# Reading a minibinder's interface with an Alteromonas DUF5625 protein

An arginine on one strand of the target, a DUF5625 domain-containing protein from Alteromonas, meets this 73-residue minibinder in two ways: it pairs with acidic side chains and lies against an aromatic ring. All structures and binding effects described here come from computation, and none has been measured.

Target sequence: MVKKLLFTFSIVFAGSITACELHAGMNEMGFGFQHPLMQQHLMPQRDAMIDLRIDRKREVNKNEEVSVPLRYVVPSNYEKISVEVTTSSGLILVSDDQFRINKAMGKHNISFMALETGEYEMLLEIYALKNNIPVTYIRKMKVVVS

Starting binder: PPPDSNEELDAELKSLAYLIRKEGIEDYTGDVRQIAEYLKPYQEGESNPDDDFDEEDLRFFLDYYIKYGDENG

Predicted starting complex, target first:
Amino acid sequence: MVKKLLFTFSIVFAGSITACELHAGMNEMGFGFQHPLMQQHLMPQRDAMIDLRIDRKREVNKNEEVSVPLRYVVPSNYEKISVEVTTSSGLILVSDDQFRINKAMGKHNISFMALETGEYEMLLEIYALKNNIPVTYIRKMKVVVS
Amino acid sequence: PPPDSNEELDAELKSLAYLIRKEGIEDYTGDVRQIAEYLKPYQEGESNPDDDFDEEDLRFFLDYYIKYGDENG
């Protein structure tokens, strides 16, 4: 235990000494000043990320209403999540074209249909605040109607 | 205050993901149906389709928590 603590302090202390030596005129910073032990640069950008999943392609019959889920898991640093759904001409969106995600995990079913055969596209724009900073995610689904 | 919907399921998924990860289970795919049956009581039998999770939904949530289970972000 004590040896592990000494090694940990040695690493932090060596880093602190190096910083002070680089700033030789920073001797006044050494007195009455809390050392920055919190090196926030140690946290990678690989924190838990919001996961948003919808099928990339769906094959459906014309004149048939189909429902597909947008699956989500929302880490605690995301908030105020909203989704806007748009469809190419001829793909009829039966469900709401806007909704909020208010749960930590779950799904939202999106329903649609088309009256003519063809290839269509559904675009989901997901707006959120990540650590109070606005972010936008895009998801696309191709819909092949026969 | 009453928990938001899915709060008990969410907690159980996190606990299960932690065990899978700690025990070093690399492939739980063969057990997904059994896991889904275990988790049924935590879903409370809602009639809303958005709250009726199938095996693919549960696999998605579980895979997420296995990946991020020790990282509270």

That arginine is the target's Arg71, which faces Glu56, Asp57 and Phe60 on the binder's third helix. The binder loop just before that helix follows the target from Lys103 to Asn109, while the first helix rests on the target's Met105. Each step mutates the current lead, the best design so far, and is compared with it.

## The binder's acidic loop

Step 1, D50E, leaves predicted affinity about the same. The binder's Asp50 lies against the target's His108 and hydrogen-bonds to both the side chain and backbone of Asn109. Glutamate keeps the charge but reaches one carbon farther, and in a shifted pose it hydrogen-bonds to His108 instead. The exchange appears to be even, and the starting design remains the current lead.

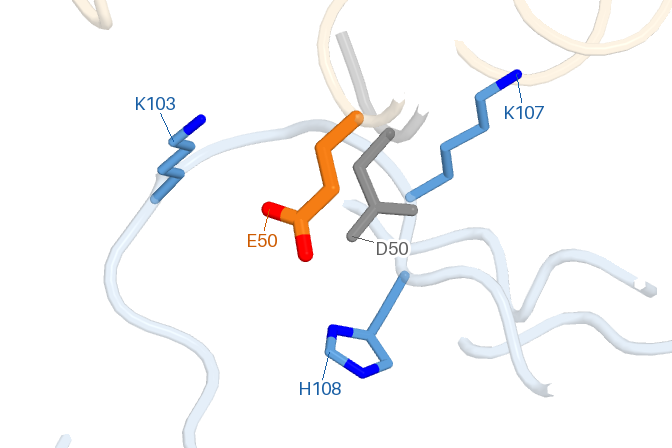
D50E, with the old binder overlaid on the new pose, shows the old side chain in gray, the new in orange, and target residues Lys103, Lys107 and His108 in blue. In every panel, a dashed line is a polar contact in that particular model; the text counts only contacts that most of the models share.

Step 2 combines D50R with D57W, and predicted binding is far weaker. The variant cannot be placed reliably, so only the old contacts offer clues. The binder's Asp57 forms salt bridges with the target's Arg71 and Lys107, which tryptophan cannot do, and Arg50 would bring positive charge near a lysine-bearing stretch of the target. Either could be responsible, and both are dropped.

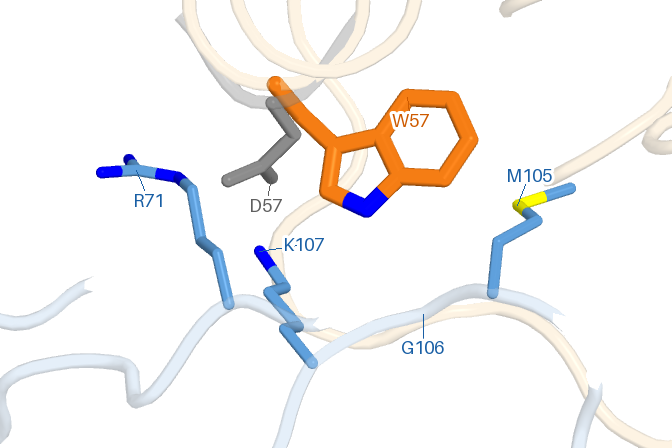
D57W, with the variant placed on the earlier pose, is shown beside target residues Arg71, Met105 and Lys107.

With D50N and Y68L in step 3, predicted affinity is lower. The binder's uncharged Asn50 keeps no stable contact in place of those with the target's His108 and Asn109. On the third helix, Leu68 meets the target's Pro44, whereas tyrosine meets Ala48. Since glutamate is tolerated at position 50, the missing charge is a plausible cause, though the pairing leaves this open. Neither mutation is kept.

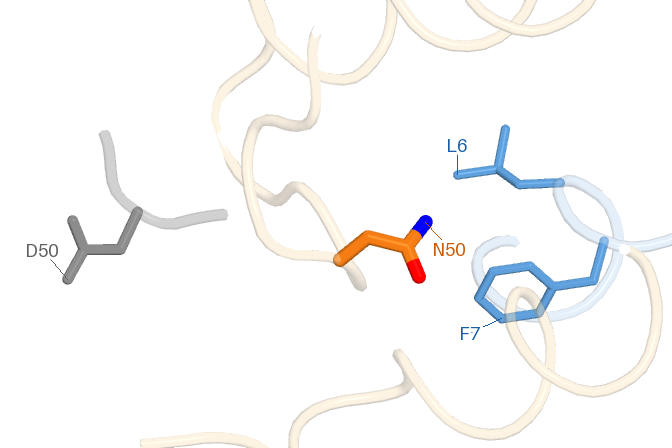
D50N is drawn with target residues Leu6 and Phe7, the old binder overlaid on the new pose.

In step 4, D52K makes predicted binding stronger. Both aspartate and lysine hydrogen-bond to the target's Lys107 through their own backbone, so the direct contacts do not explain the gain. The pose shifts, and reversing one charge may ease repulsion within this very acidic part of the binder. The variant becomes the current lead.

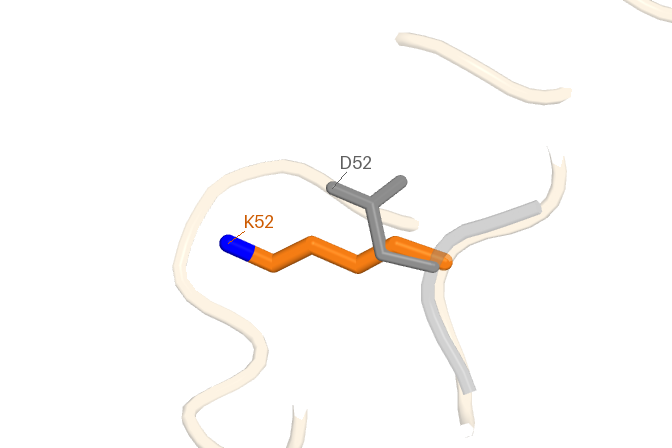
D52K appears with the old binder overlaid on the new pose and no target residue near enough to draw.

## The binder's ends and the target's N-terminal helix

Step 5 introduces G73Q, with little change in predicted affinity. The binder's terminal glycine has no stable partner, and glutamine only grazes the target's Ser76. So light a touch from a probably mobile chain end would be expected to add little, and Gly73 stays.

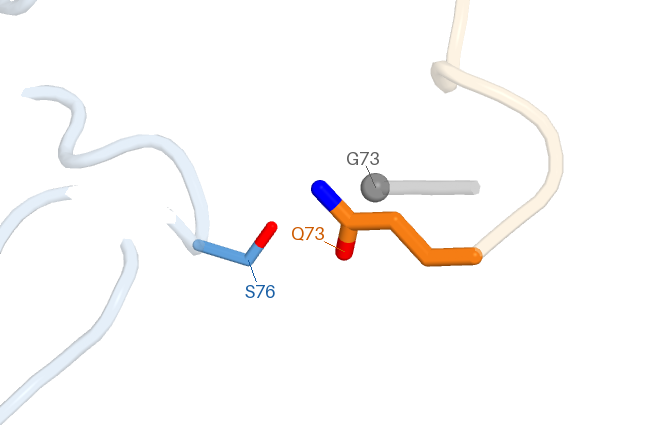
G73Q is shown next to the target's Ser76.

Step 6 pairs D4I with D31I, and predicted affinity is higher. In the binder's opening loop, Asp4 has no lasting contact, whereas Ile4 rests on the target's Leu5. On the second helix, position 31 trades a hydrogen bond to the target's Gly15 backbone for contact with Phe13. As the pose adjusts, the binder's Asn6, Glu8 and Glu12 gain contacts with the target's Lys103, Val2 and Leu6, respectively.

Leu5 and Phe13 belong to a greasy target helix, which probably suits isoleucine because burying a charged aspartate there means stripping away its water. The credit cannot be divided between the mutations, and both join Lys52 in the current lead.

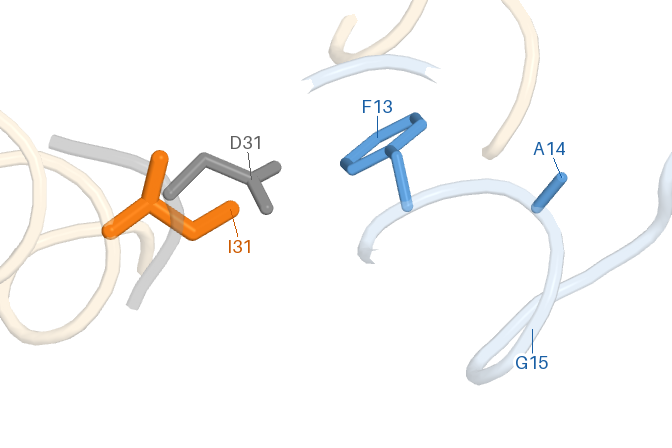
D31I is shown with target residues Phe13, Ala14 and Gly15.

Predicted binding holds steady with I35F in step 7. Ile35, on the binder's second helix, touches the target's Phe9, but the larger phenylalanine finds no consistent partner. Gains elsewhere may offset the losses: the binder's Leu19 reaches the target's Val12, for example, while its Asp10 leaves the target's Met105. Ile35 is retained.

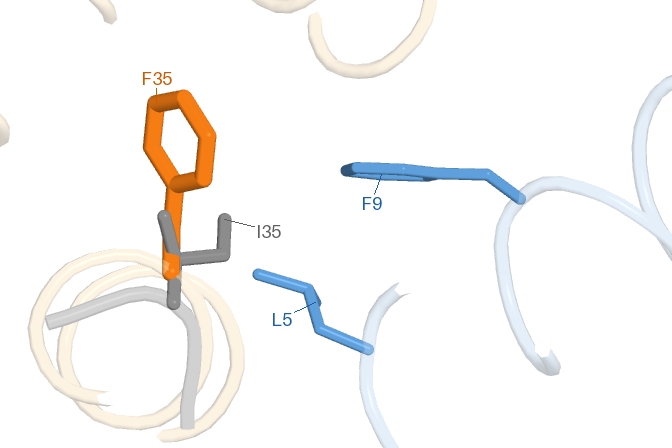
I35F is drawn alongside target residues Leu5 and Phe9.

Step 8 places E12D and S15E on the first helix, and predicted affinity is essentially unchanged. The binder's Glu12 lies along the target's Leu5 and Leu6 and hydrogen-bonds to the Leu6 backbone. The shorter aspartate loses these contacts, while position 15 has no stable partner in either form. This suggests that the Glu12 contacts are dispensable. Neither mutation is carried forward.

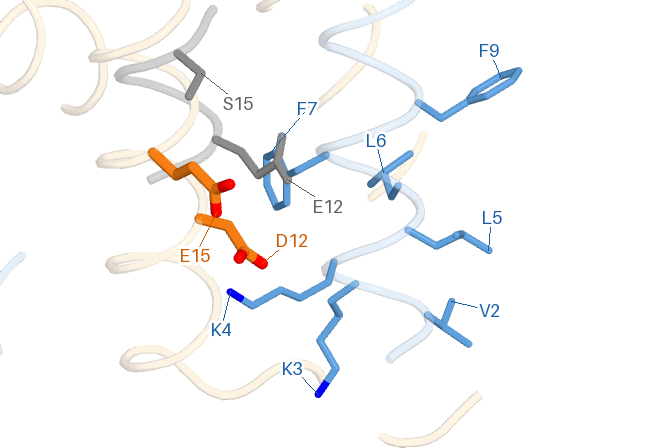
E12D and S15E appear with target residues including Val2, Leu5, Leu6 and Phe9.

For I4Y and E12L together, in step 9, predicted binding is weaker. Neither new side chain holds its predecessor's place on the target's Leu5 or Leu6. The binder's Ile20 and Ile31 also leave the target's Phe13, and its Tyr38 leaves Phe9 on the same target helix. Because step 8 sheds the Glu12 contacts without evident cost, bulky Tyr4 is a reasonable suspect, but Leu12 could also disturb the fit. Both are discarded.

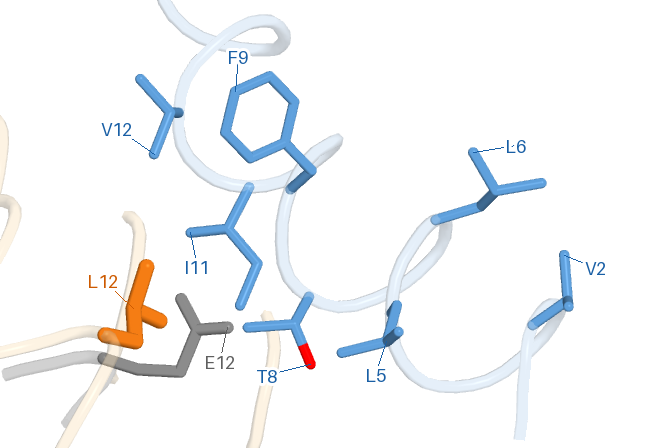
E12L is shown among target residues including Leu5, Leu6, Thr8 and Phe9.

## The binder's third helix and tail

Step 10 is F60W, and predicted affinity is far lower. The binder's Phe60 sits across the target's strand residues Asp51, Arg53, Arg71, Tyr72 and Val73. Tryptophan touches the same set, so the local contacts alone do not explain the drop. Its larger ring may displace the binder, since distant contacts with the target's Val2, Leu6 and Phe13 disappear, although comparable losses are tolerated in step 8. Phe60 stays.

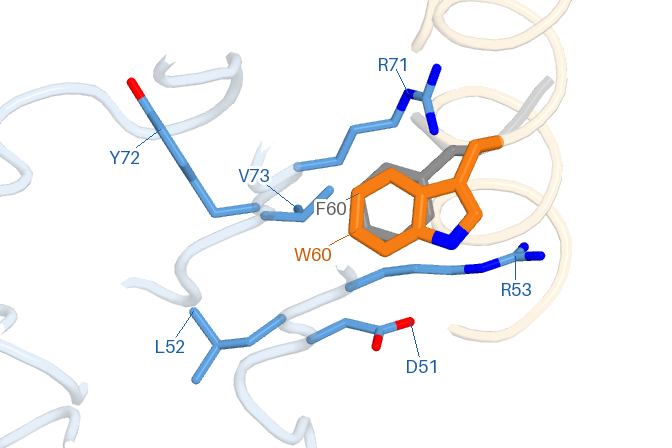
F60W is shown against target residues Asp51, Arg53, Arg71, Tyr72 and Val73.

Step 11 applies G73Q to the updated lead, and predicted binding is about the same. Neither glycine nor glutamine makes a lasting contact here. The binder's terminal position seems to contribute little in either background, and the mutation is set aside.

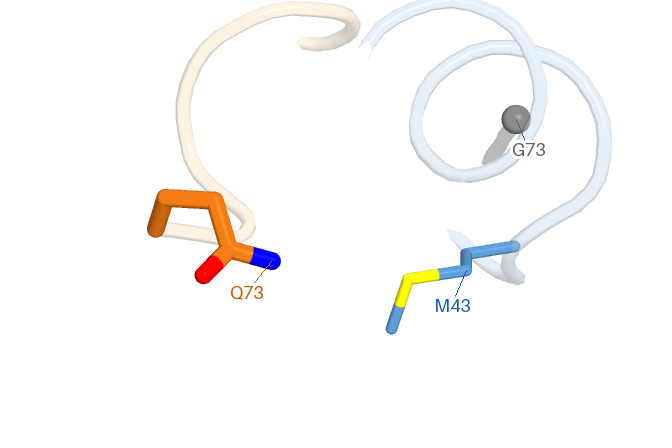
G73Q is drawn with the target's Met43, the old binder overlaid on the new pose.

With E56Q in step 12, predicted affinity stays level. The binder's Glu56 forms a salt bridge with the target's Arg71, and glutamine, similar in length but neutral, hydrogen-bonds to it instead. A polar partner may be enough here, particularly as the binder's neighboring Asp57 still supplies a negative charge and now also leans against that arginine. The current lead keeps Glu56.

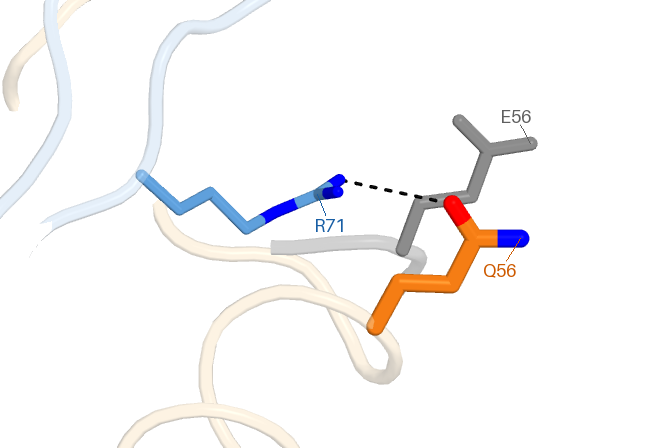
E56Q is shown beside the target's Arg71.

Y68H, in step 13, makes no clear difference to predicted binding. The binder's Tyr68 rests on the target's Ala48, while the smaller histidine has no settled contact, and it is not adopted. The Ala48 contact thus seems expendable. That points toward D50N as the cause in step 3, without clearing leucine at position 68.

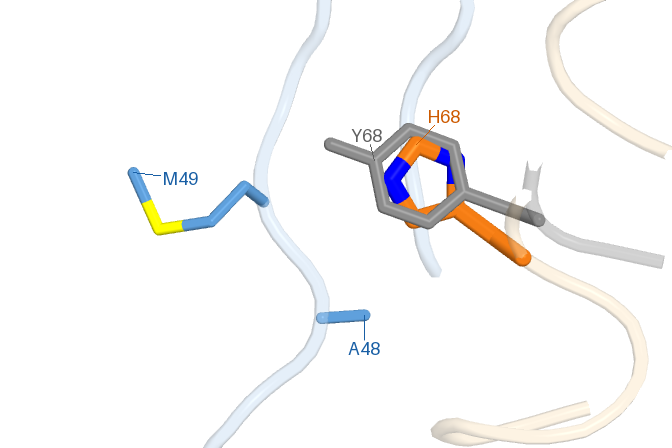
Y68H appears with target residues Ala48 and Met49.

Step 14 makes N72Q, and predicted affinity is comparable to that of the current lead. At the end of the binder's third helix, Asn72 only brushes the target's His41 and Leu42. The longer glutamine settles against His41 and Met43 and hydrogen-bonds to the Met43 backbone. Meanwhile, the binder's Ile35 and Tyr38 lose the target's Phe9 and Leu5, respectively, which may cancel the local gain. Asn72 remains.

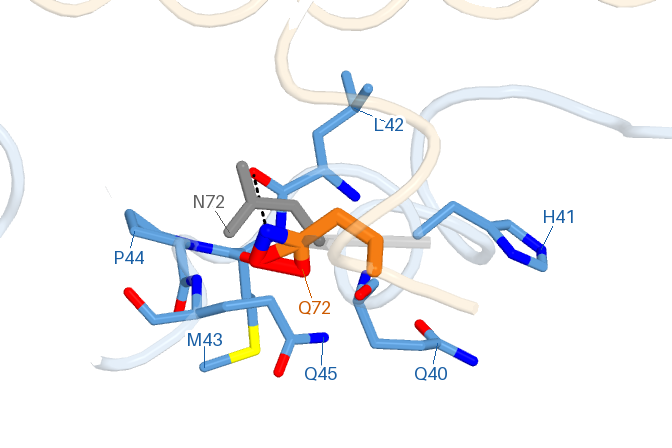
N72Q is shown with target residues including His41, Leu42 and Met43, the old binder overlaid on the new pose.

## The binder's first and second helices

In step 15, Y38W leaves predicted binding much as it is. Tyr38, on the binder's second helix, lies against the target's Leu5 and Phe9, whereas tryptophan merely skims the target's Ser10 in a shifted pose. The contacts do not show why this loss is tolerated. Tyr38 is retained.

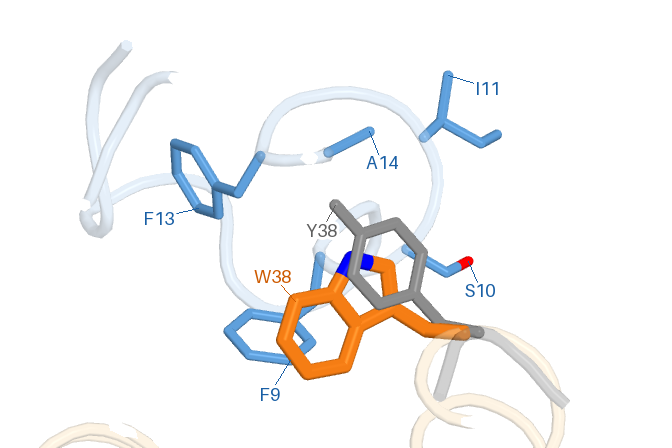
Y38W is drawn with target residues including Phe9, Ser10 and Phe13, the old binder overlaid on the new pose.

Step 16 combines N6W and L13I on the first helix, and predicted affinity is lower. The binder's Asn6 touches the target's Lys103 and hydrogen-bonds to the Met105 backbone. Tryptophan spreads over Lys103, Met105 and Gly106 but gives up that bond. Position 13 meets Met105 as either leucine or isoleucine, while the binder's Phe53 loses the target's Gly106 and Lys107. The lost bond, crowding by tryptophan or isoleucine's poorer fit in a helix could each contribute. Neither mutation is kept.

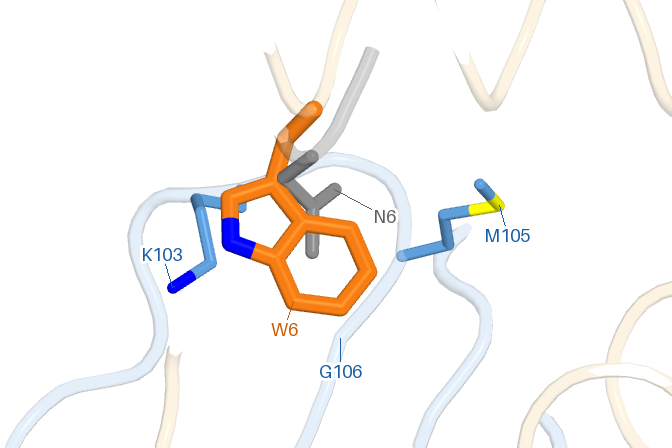
N6W is shown with target residues Lys103, Met105 and Gly106.

## The whole interface

The best design in the series is the one from step 6, carrying D4I, D31I and D52K. Its predicted binding is far stronger than that of the start, and its interface is modelled with confidence.

Final binder: PPPISNEELDAELKSLAYLIRKEGIEDYTGIVRQIAEYLKPYQEGESNPDDKFDEEDLRFFLDYYIKYGDENG

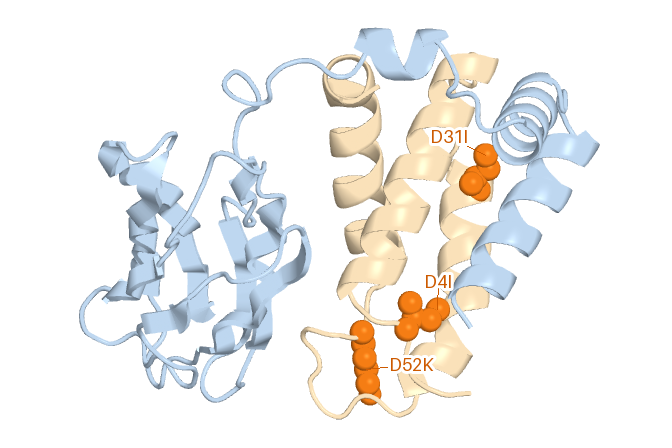
The final complex shows the target in pale blue and the binder in pale orange, with the side chains from D4I, D31I and D52K as orange spheres.

On the target's strands, the predictions favor phenylalanine at binder position 60, where tryptophan is very costly. They also support keeping Asp57 opposite the target's Arg71 and Lys107, and an acid at position 50 beside the target's His108, though the losses at both positions come from paired mutations. Acidity is not needed throughout: binder position 56 accepts glutamine, and position 52 does better with lysine than aspartate.

Around the target's Met105, the favored arrangement keeps the binder's small, hydrogen-bonding Asn6 together with Leu9, Leu13 and Phe61, although none is tested alone. Against the target's Leu5 and Phe13, the predictions prefer a pair of isoleucines at binder positions 4 and 31 to a pair of aspartates. The single mutations tried at binder positions 35, 38, 68, 72 and 73 change little.

Overall, the predictions favor acidic partners for the target's basic strand residues and moderately sized hydrophobic ones for its N-terminal helix. They argue against removing the acids at binder positions 50 and 57, and against adding aromatic bulk, since every variant with a larger aromatic side chain has similar or weaker predicted binding.